Side-chain edits to a nanobody against a TfoX/Sxy family protein

A surface of loops and short strands, with acidic side chains lying close to prolines and other nonpolar groups, poses a mixed chemical problem. A binder has to cover the nonpolar parts without leaving charges buried and unpaired. The target here was such a surface on a TfoX/Sxy family protein from Eubacteriales, possibly a single domain of it, and the binder was a 113-residue nanobody. All structures were computed, and every statement about binding rests on a prediction for the interface, with nothing measured.

Target sequence: MASSAEYVQFVCEQMRGAGEVTCRKMFGDYCLYCNGKVLGLVCDDVVYLKPTPTVQQRLPDAPRLPPYQGARPQVVLEELEDTDFLTQLIGDMWTELPFPKPKKAKRDAK

Starting nanobody sequence: QVQLQESGGGLVQAGGSLRLSCAASGNISSIKIMGWYRQAPGKEREFVAAIHRSGRLLYADSVKGRFTISRDNAKNTVYLQMNSLKPEDTAVYYCASILRSYWGQGTQVTVSS

Predicted structure:
């Protein structure tokens, strides 16, 4: 019933209060962005956030799990309905994240 | 409203093998990932292995190549085959479900040198 694309759209919508939240499909998973920074991943309909100090402090009981083999454990985000909480969490964790390396000319995929 | 029951722990010599089982019951339809964590005295609980509903497998670097996670969907049971055991593997092993974070009560694994 629910597809990965449908779930990912819902995830992005729930986080919209924090800024321009987008999801890009990459290698069968989705990379989750806010205002140009990577927040984490959506893999197999599970949301993983980078374990910044803010995320770890505010979600101390959340499971830690690698999103894929070889990755370091990240924080599984289980609650997606409290949009005020998400807005504050994402906004604050954002200050702890780097901008990604600049990308050169977009690919010929439009 | 999910119960997880581990079994198969015990005492084993270094180099030996054990197989842990985790049976899930109750309202299990929301579980997307079943996994194993372990905790040694005085240490934080750490990830060991997980299996996604899709069949995707994950292992901590410290156990990869020695441990194998598998699933019997008919029995709603997940297994952890632990080979080439080391004293460092001594811990309480916990079964966990993810996206409705339920935990079993744990099973002790002791590896003697």
């Amino acid at each position: 019933m629910a597809s990965s694309a449908e779930y990912v759209q819902f995830v992005c919508e729930q986080m919209r209060g924090a800024g321009e939240v987008t999801c890009r499909k990459m290698f069968g998973d989705y990379c989750l962005y806010c205002n140009g920074k990577v927040l984490g991943l959506v893999c197999d309909d599970v949301v993983y956030l980078k374990p910044t100090p803010t995320v770890q402090q505010r979600l101390p009981d959340a499971p830690r799990l690698p999103p894929y083999q070889g990755a370091r454990p990240q924080v599984v985000l289980e609650e997606l309905e409290d949009t005020d909480f998400l807005t504050q969490l994402i906004g604050d964790m954002w200050t702890e994240l780097p901008f990604p390396k600049p990308k050169k000319a977009k690919r010929d995929a439009k | 409203q999910v119960q997880l029951q581990e079994s198969g722990g015990g005492l084993v010599q270094a180099g030996g093998s054990l197989r842990l089982s985790c049976a899930a019951s109750g309202n299990i339809s929301s579980i997307k990932i079943m996994g194993w964590y372990r905790q040694a005295p005085g240490k934080e609980r750490e990830f060991v292995a997980a299996i996604h509903r899709s069949g995707r497998l994950l292992y901590a670097d410290s156990v990869k190549g020695r441990f194998t996670i598998s699933r019997d969907n008919a029995k709603n049971t997940v297994y952890l085959q632990m080979n080439s055991l080391k004293p460092e593997d001594t811990a309480v092993y916990y079964c966990a479900s993810i996206l409705r974070s339920y935990w079993g009560q744990g099973t002790q694994v002791t590896v003697s040198s």

Residues are numbered sequentially along each chain, without an antibody numbering scheme. In the starting model, the nanobody's CDR1 loop lay against target Asp45, Val46 and Leu65, CDR2 against Asp29, Asp44, Tyr68 and Gln69, and CDR3 against Val46, Pro63, Val76 and Glu78. Framework residues also met the target loop from Arg64 to Gln69. Each design was built from the best design so far and compared with it, and all edits were to the nanobody.

The first design carried Y59L+L99Y. Tyr59 in CDR2 had hydrogen-bonded through its backbone to target Gln69, and Leu99 in CDR3 had rested on target Val46 and Glu78. The calculation strongly disfavored the pair and gave no reliable binding geometry. A tyrosine ring may have been too bulky at position 99, but the effects of the two edits could not be separated.

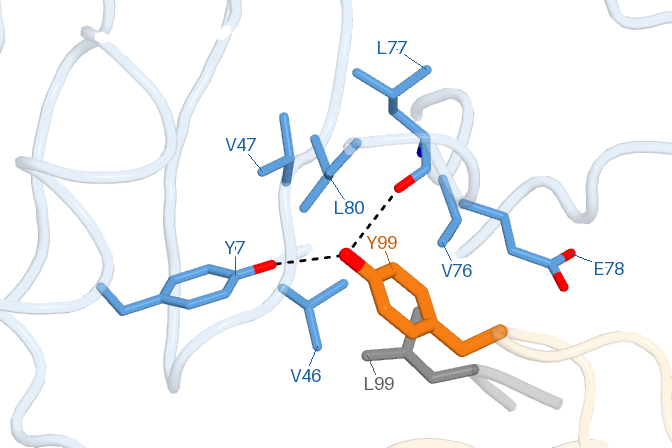
L99Y near target Val46, Val76 and Glu78, with the old side chain in gray, the new one in orange and target residues in blue. In every panel, a dashed line is a polar contact in that particular model; the text goes by what most predictions agree on, which may be fewer bonds.

I33G+Y59N replaced CDR1 Ile33, which touched target Leu65, and again changed Tyr59 beside target Gln69. Predicted binding was far weaker, and the nanobody could not be placed with confidence. Glycine offers no side chain to cover a leucine, although the loss of the tyrosine could also have been responsible.

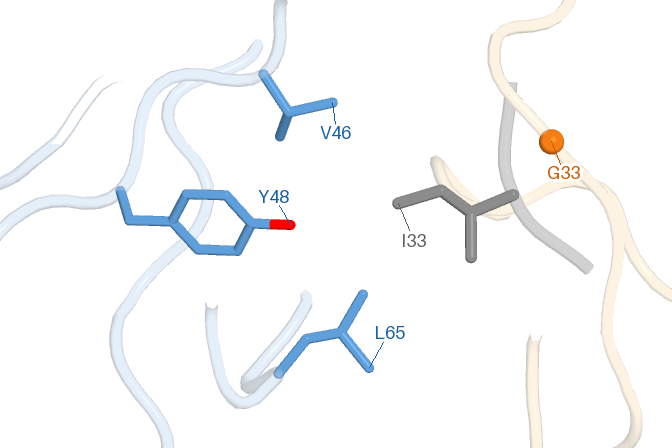
I33G with target Val46, Tyr48 and Leu65.

The single edit L58N altered a CDR2 leucine that lay against target Tyr68 and Gln69. It was expected to reduce affinity sharply. No dependable pose emerged, which suggested that a polar amide was a poor substitute for a hydrocarbon next to the target's tyrosine ring.

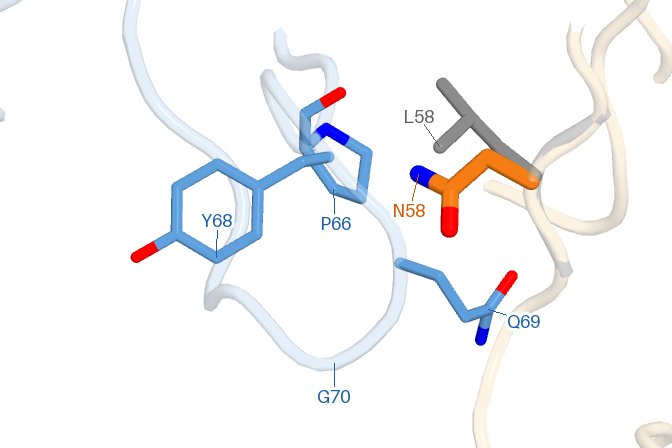
L58N, laid onto the earlier design's pose, with target Pro66, Tyr68 and Gln69.

L58I exchanged the same leucine, with its contacts to Tyr68 and Gln69, for its isomer. The calculation favored this edit, and it was carried forward. Ile58 packed against target Pro66 and Tyr68. Isoleucine is similarly nonpolar but branches closer to the backbone, a shape that probably fitted these two rings better.

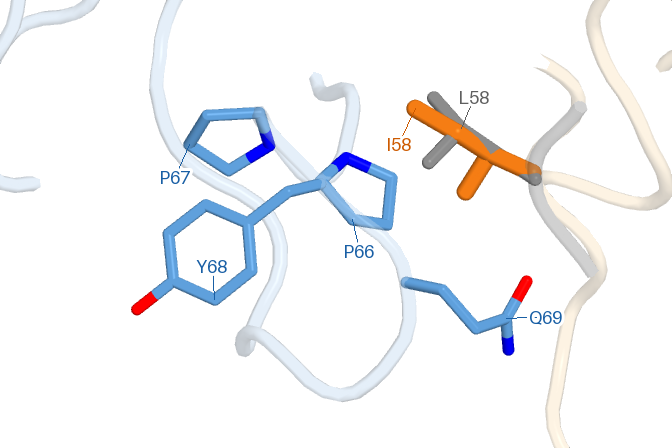
L58I with target Pro66, Pro67, Tyr68 and Gln69.

The next design combined H52V+S101D. His52 in CDR2 had hydrogen-bonded to target Asp44, while Ser101 in CDR3 had touched target Pro63 and bonded to Glu78 through both backbone and side chain. The pair was predicted to destabilize the complex severely, leaving its geometry uncertain. Either edit could explain this, since a valine side chain cannot form a hydrogen bond and an aspartate would tend to repel Glu78.

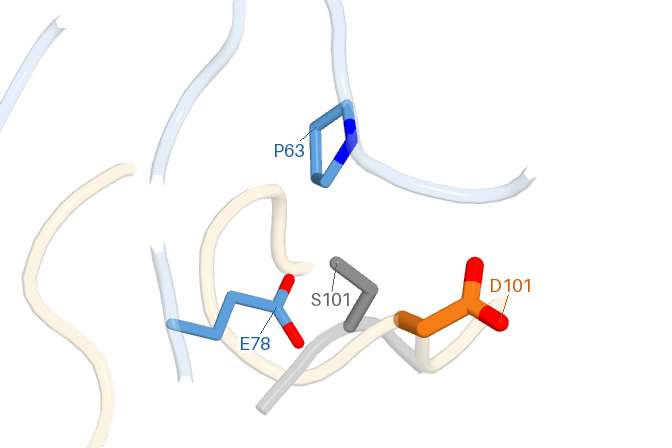
S101D with target Pro63 and Glu78.

In I33T+R56H, the isoleucine being replaced covered target Val46 and Leu65. The arginine, in CDR2, formed salt bridges with target Asp29 and Asp44 and a hydrogen bond to the backbone of Pro67. Predicted binding fell steeply, with no trustworthy pose. Histidine is shorter than arginine and mostly neutral, and threonine brings a hydroxyl to a nonpolar patch, so both may have contributed.

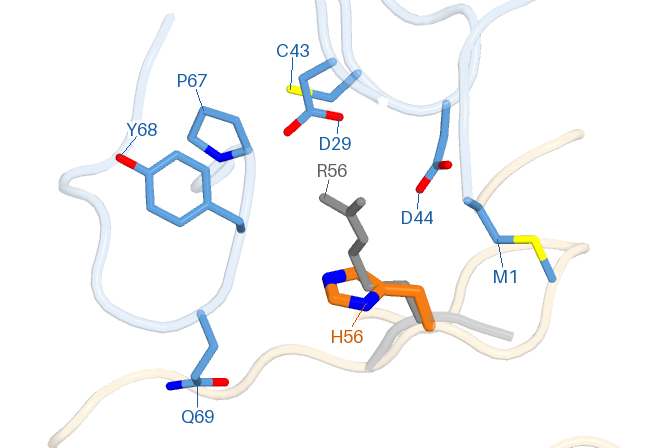
R56H, laid onto the earlier design's pose, with target Asp29, Asp44 and Pro67.

S54R+I58L changed CDR2 Ser54, hydrogen-bonded to target Asp44, and returned Ile58, on target Pro66 and Tyr68, to leucine. This design was heavily disfavored by the calculation. Arg54 formed a salt bridge with target Asp45, and Leu58 touched Leu65, Tyr68 and Gln69. Nanobody Ile98 gained target Leu65, while Ser101 lost Pro63. The new salt bridge apparently did not make up for giving up the bond to Asp44 and the isoleucine together.

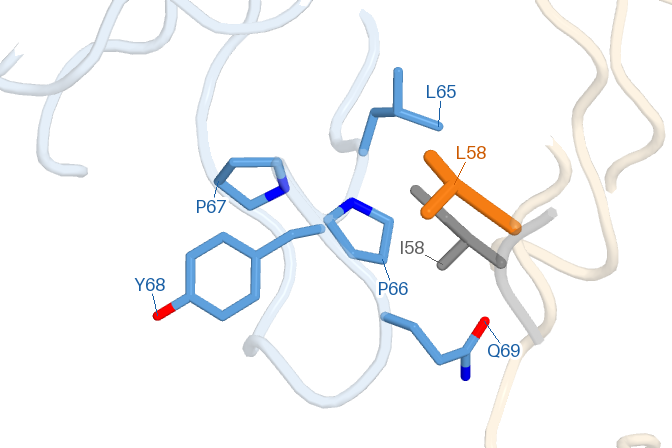
I58L with target Leu65, Pro66, Tyr68 and Gln69.

S54D+I98V again replaced the serine bonded to Asp44, and shortened CDR3 Ile98, which rested on target Pro63. Predicted binding was weaker. Asp54 only grazed target Met1, while Val98 touched Pro63 and Leu65. Nanobody Leu99 shifted from Glu78 to Val46 and Trp103 reached Pro63, but Lys32 lost its bond to the Asp45 backbone and Arg56 its salt bridge with Asp29. An added negative charge may have unsettled this acidic region, though the valine's share was unknown.

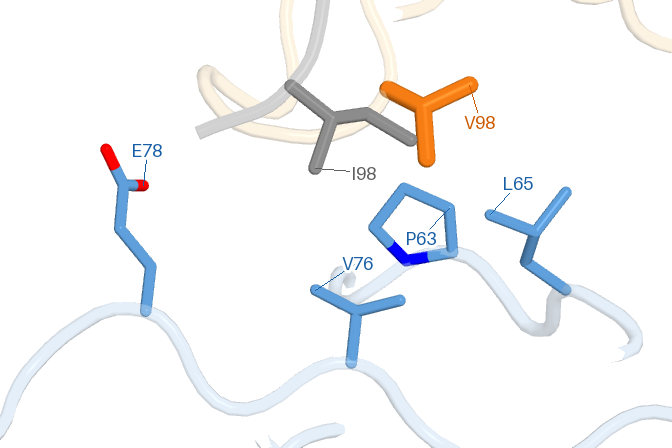
I98V with target Pro63, Leu65, Val76 and Glu78.

L57F enlarged a CDR2 residue that had only marginal contact with target Gln69. The edit was expected to reduce affinity greatly. Phe57 remained just as peripheral; elsewhere, nanobody Ile98 gained target Leu65, Leu99 gained Val46, and Lys32 lost Val46. These small shifts did not explain so large an effect.

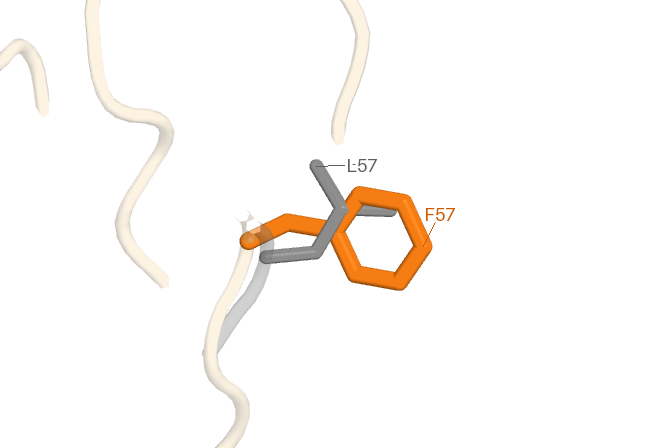
L57F, with no target residue close enough to be drawn.

R56N, made alone, replaced the arginine that linked target Asp29, Asp44 and the Pro67 backbone. It was predicted to destabilize the complex. Asn56 scarcely reached Asp44, and in CDR3, Ile98 gained target Leu65 while Ser101 lost Pro63. The short, neutral amide most likely lacked both the reach and the charge to hold the aspartates.

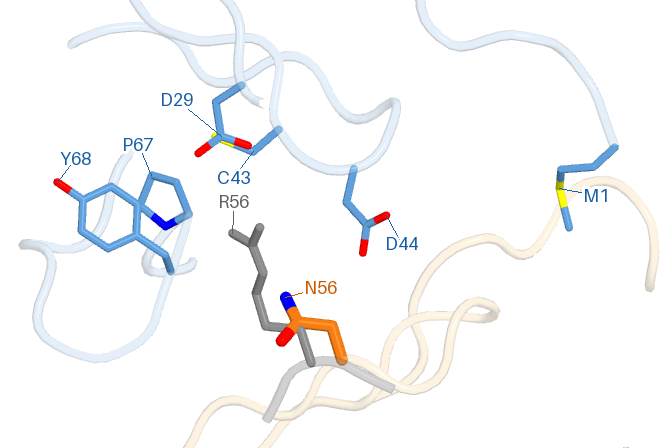
R56N with target Asp29, Asp44 and Pro67.

S54Y put an aromatic residue in place of the serine that hydrogen-bonded to target Asp44. The calculation disfavored it. Tyr54 lay against target Met1 and no longer bonded to the aspartate. Its hydroxyl sits much farther from the backbone than serine's, and the added packing seemed insufficient compensation.

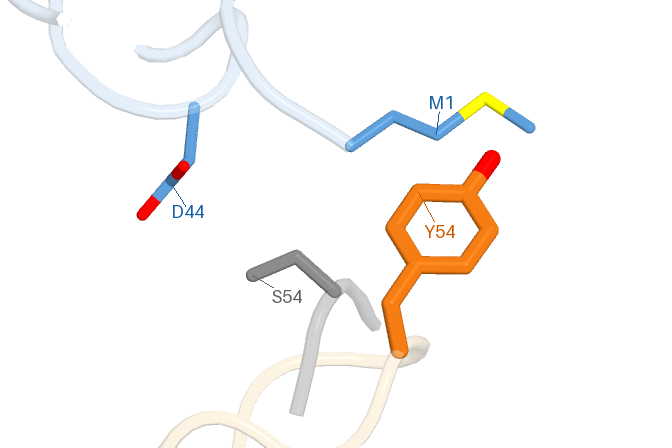
S54Y with target Met1 and Asp44.

S54R+I98V paired two edits seen earlier, at the serine on target Asp44 and the isoleucine on target Pro63. Predicted binding was weaker than for the best design so far. Arg54 bonded to the backbone of target Ala2 and formed a salt bridge with Asp45, and Val98 touched Pro63 and Val76. Nanobody Ser101, however, lost its hold on Pro63 and Glu78. Those losses, with that of the Asp44 bond, may have outweighed the gains.

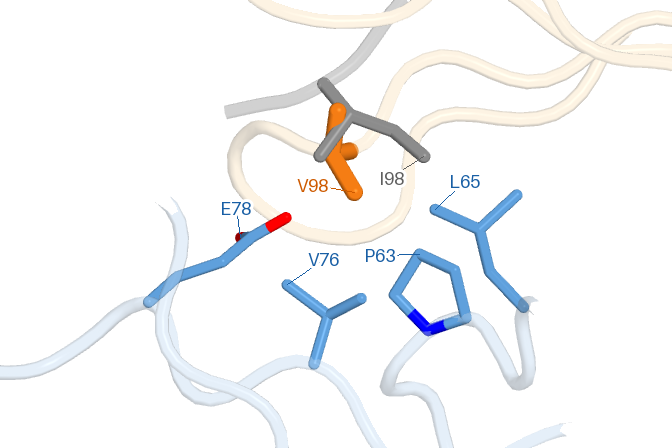
I98V with target Pro63, Val76 and Glu78.

L99G+S101L changed two CDR3 residues. Leu99 had rested on target Glu78, and Ser101 had touched Pro63 and bonded to Glu78 through backbone and side chain. The pair was expected to enhance affinity and was kept alongside L58I. Gly99 now made a backbone hydrogen bond to Glu78, while Leu101 retained its own backbone bond and packed on Pro63. Glycine may have let the loop close around the glutamate, with leucine supplying a nonpolar partner for the proline, but neither edit was tested alone.

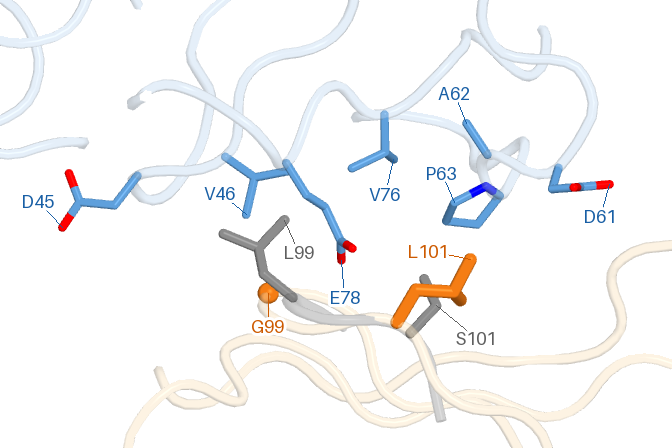
L99G+S101L with target Val46, Pro63, Val76 and Glu78.

S54N was then applied to Ser54, which at this stage touched target Met1 and bonded to Asp44. Predicted binding was essentially unchanged, and the serine was retained. Asn54 kept the hydrogen bond to Asp44 without the Met1 contact, consistent with a small, neutral hydrogen-bond donor being sufficient here.

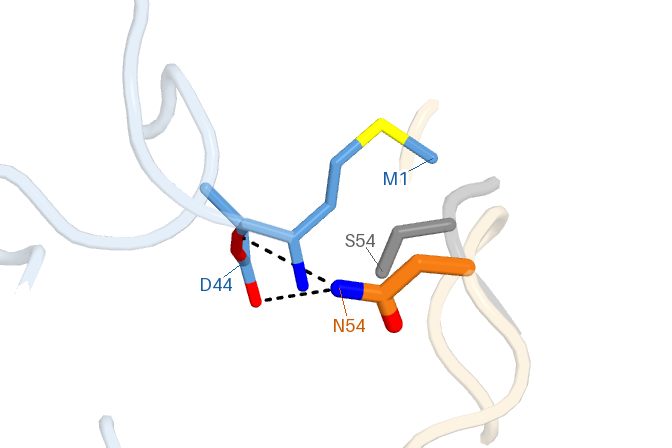
S54N with target Met1 and Asp44.

R56F substituted a phenyl ring for the arginine, then in a salt bridge with target Asp44. The calculation went strongly against it and settled on no clear pose. A bulky side chain with neither charge nor hydrogen-bonding groups probably left the aspartate poorly compensated.

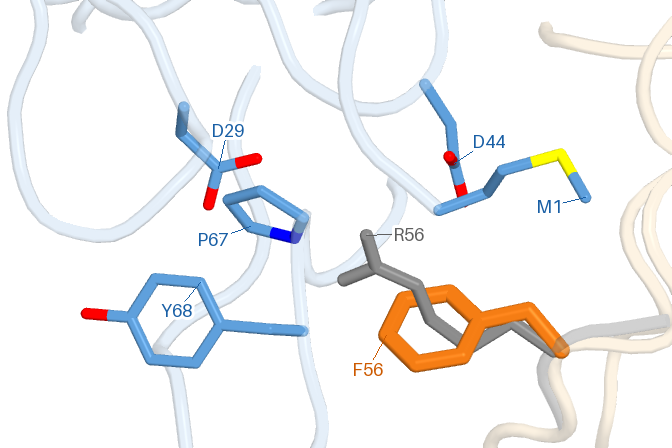
R56F, laid onto the earlier design's pose, with target Asp29, Asp44 and Pro67.

I28T+S97F changed Ile28 in CDR1 and Ser97 in CDR3, neither of which touched the target consistently. The pair was predicted to stabilize the complex and joined the retained edits. Thr28 and Phe97 made no persistent target contact either, so the contacts offered no explanation. An indirect effect on loop shape was possible, from either edit or both.

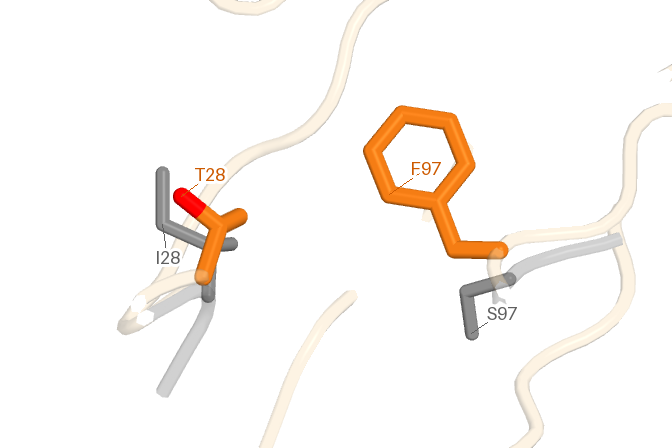
I28T+S97F, with no target residue close enough to be drawn.

R56I+Y59K replaced the arginine engaging target Asp29, Asp44 and Pro67, along with the tyrosine whose backbone bonded to Gln69. Predicted binding was much weaker, and the pose was unreliable. Loss of the salt bridges was a likely cause, in line with the single edits at position 56, though Lys59 may have added to it.

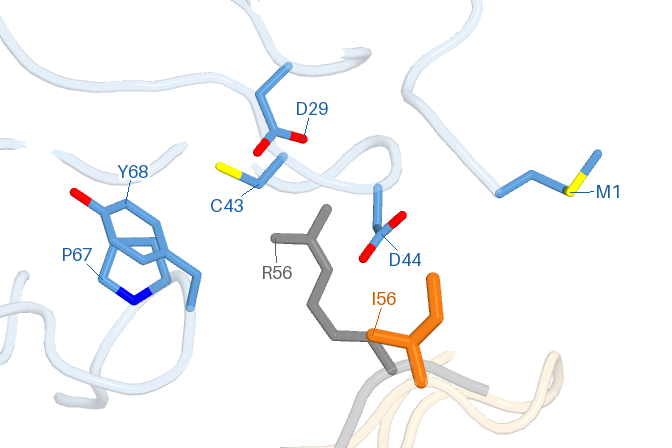
R56I, laid onto the earlier design's pose, with target Asp29, Asp44 and Pro67.

I33V+A50R shortened the isoleucine on target Val46 and Leu65 and enlarged CDR2 Ala50, which just brushed Leu65. A large loss of affinity was expected, and no convincing pose was found. A long, charged arginine may have been hard to accommodate beside the target leucine, and valine may have covered that patch less fully.

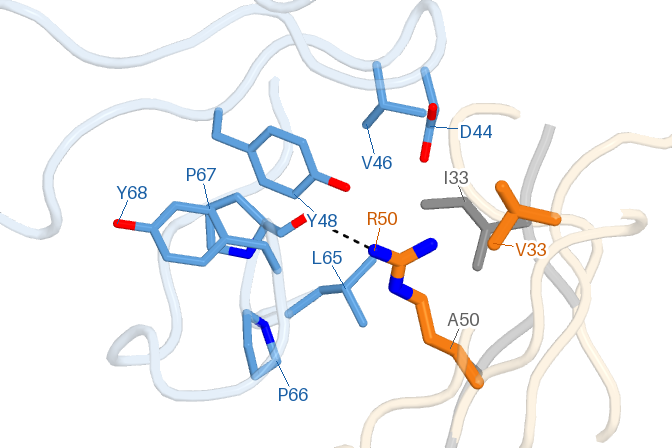
I33V+A50R with target Val46, Leu65 and Pro66.

The best design overall carried I28T+L58I+S97F+L99G+S101L. Its predicted binding was far stronger than that of the starting nanobody, and its interface was modelled with confidence.

Final nanobody sequence: QVQLQESGGGLVQAGGSLRLSCAASGNTSSIKIMGWYRQAPGKEREFVAAIHRSGRLIYADSVKGRFTISRDNAKNTVYLQMNSLKPEDTAVYYCAFIGRLYWGQGTQVTVSS

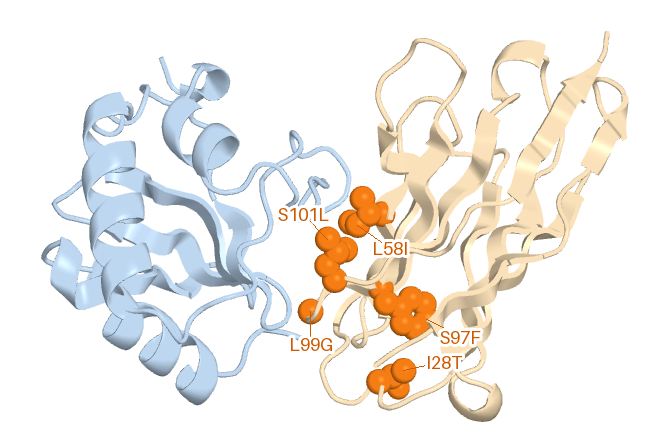
The whole final complex, with the target in pale blue, the nanobody in pale orange and the side chains that differ from the start as orange spheres.

Against this target, the predictions favored positive charge and hydrogen-bond donors at the acidic patch. Nanobody Arg56 bridged target Asp29 and Asp44, and every design that replaced it fared worse. Position 54 suited a small, neutral donor to Asp44, either serine or asparagine. His52 also lay against Asp44, while Lys32 bonded to target Tyr7 and the Asp45 backbone. Target Glu78 was held by the CDR3 backbone at Gly99, Arg100 and Leu101.

Elsewhere the predictions favored closely fitted nonpolar side chains: Ile58 on target Pro66 and Tyr68, Ile33 on Val46 and Leu65, and Ile98 and Leu101 on Pro63. Framework Phe47 covered Leu65 and Pro66, Tyr37 bonded to the Arg64 backbone, and Lys64 and the Tyr59 backbone met target Gln69. Thr28 and Phe97 were favored as a pair without direct contact.

The clearest things to avoid, according to the calculation, were loss of Arg56, asparagine at 58, tyrosine at 54 and phenylalanine at 57. Acidic residues at 54 or 101, arginine at 50 or 54, tyrosine at 99, and replacements of Ile33, His52, Tyr59 or Ile98 appeared only in disfavored pairs, so the evidence against each of them was less direct.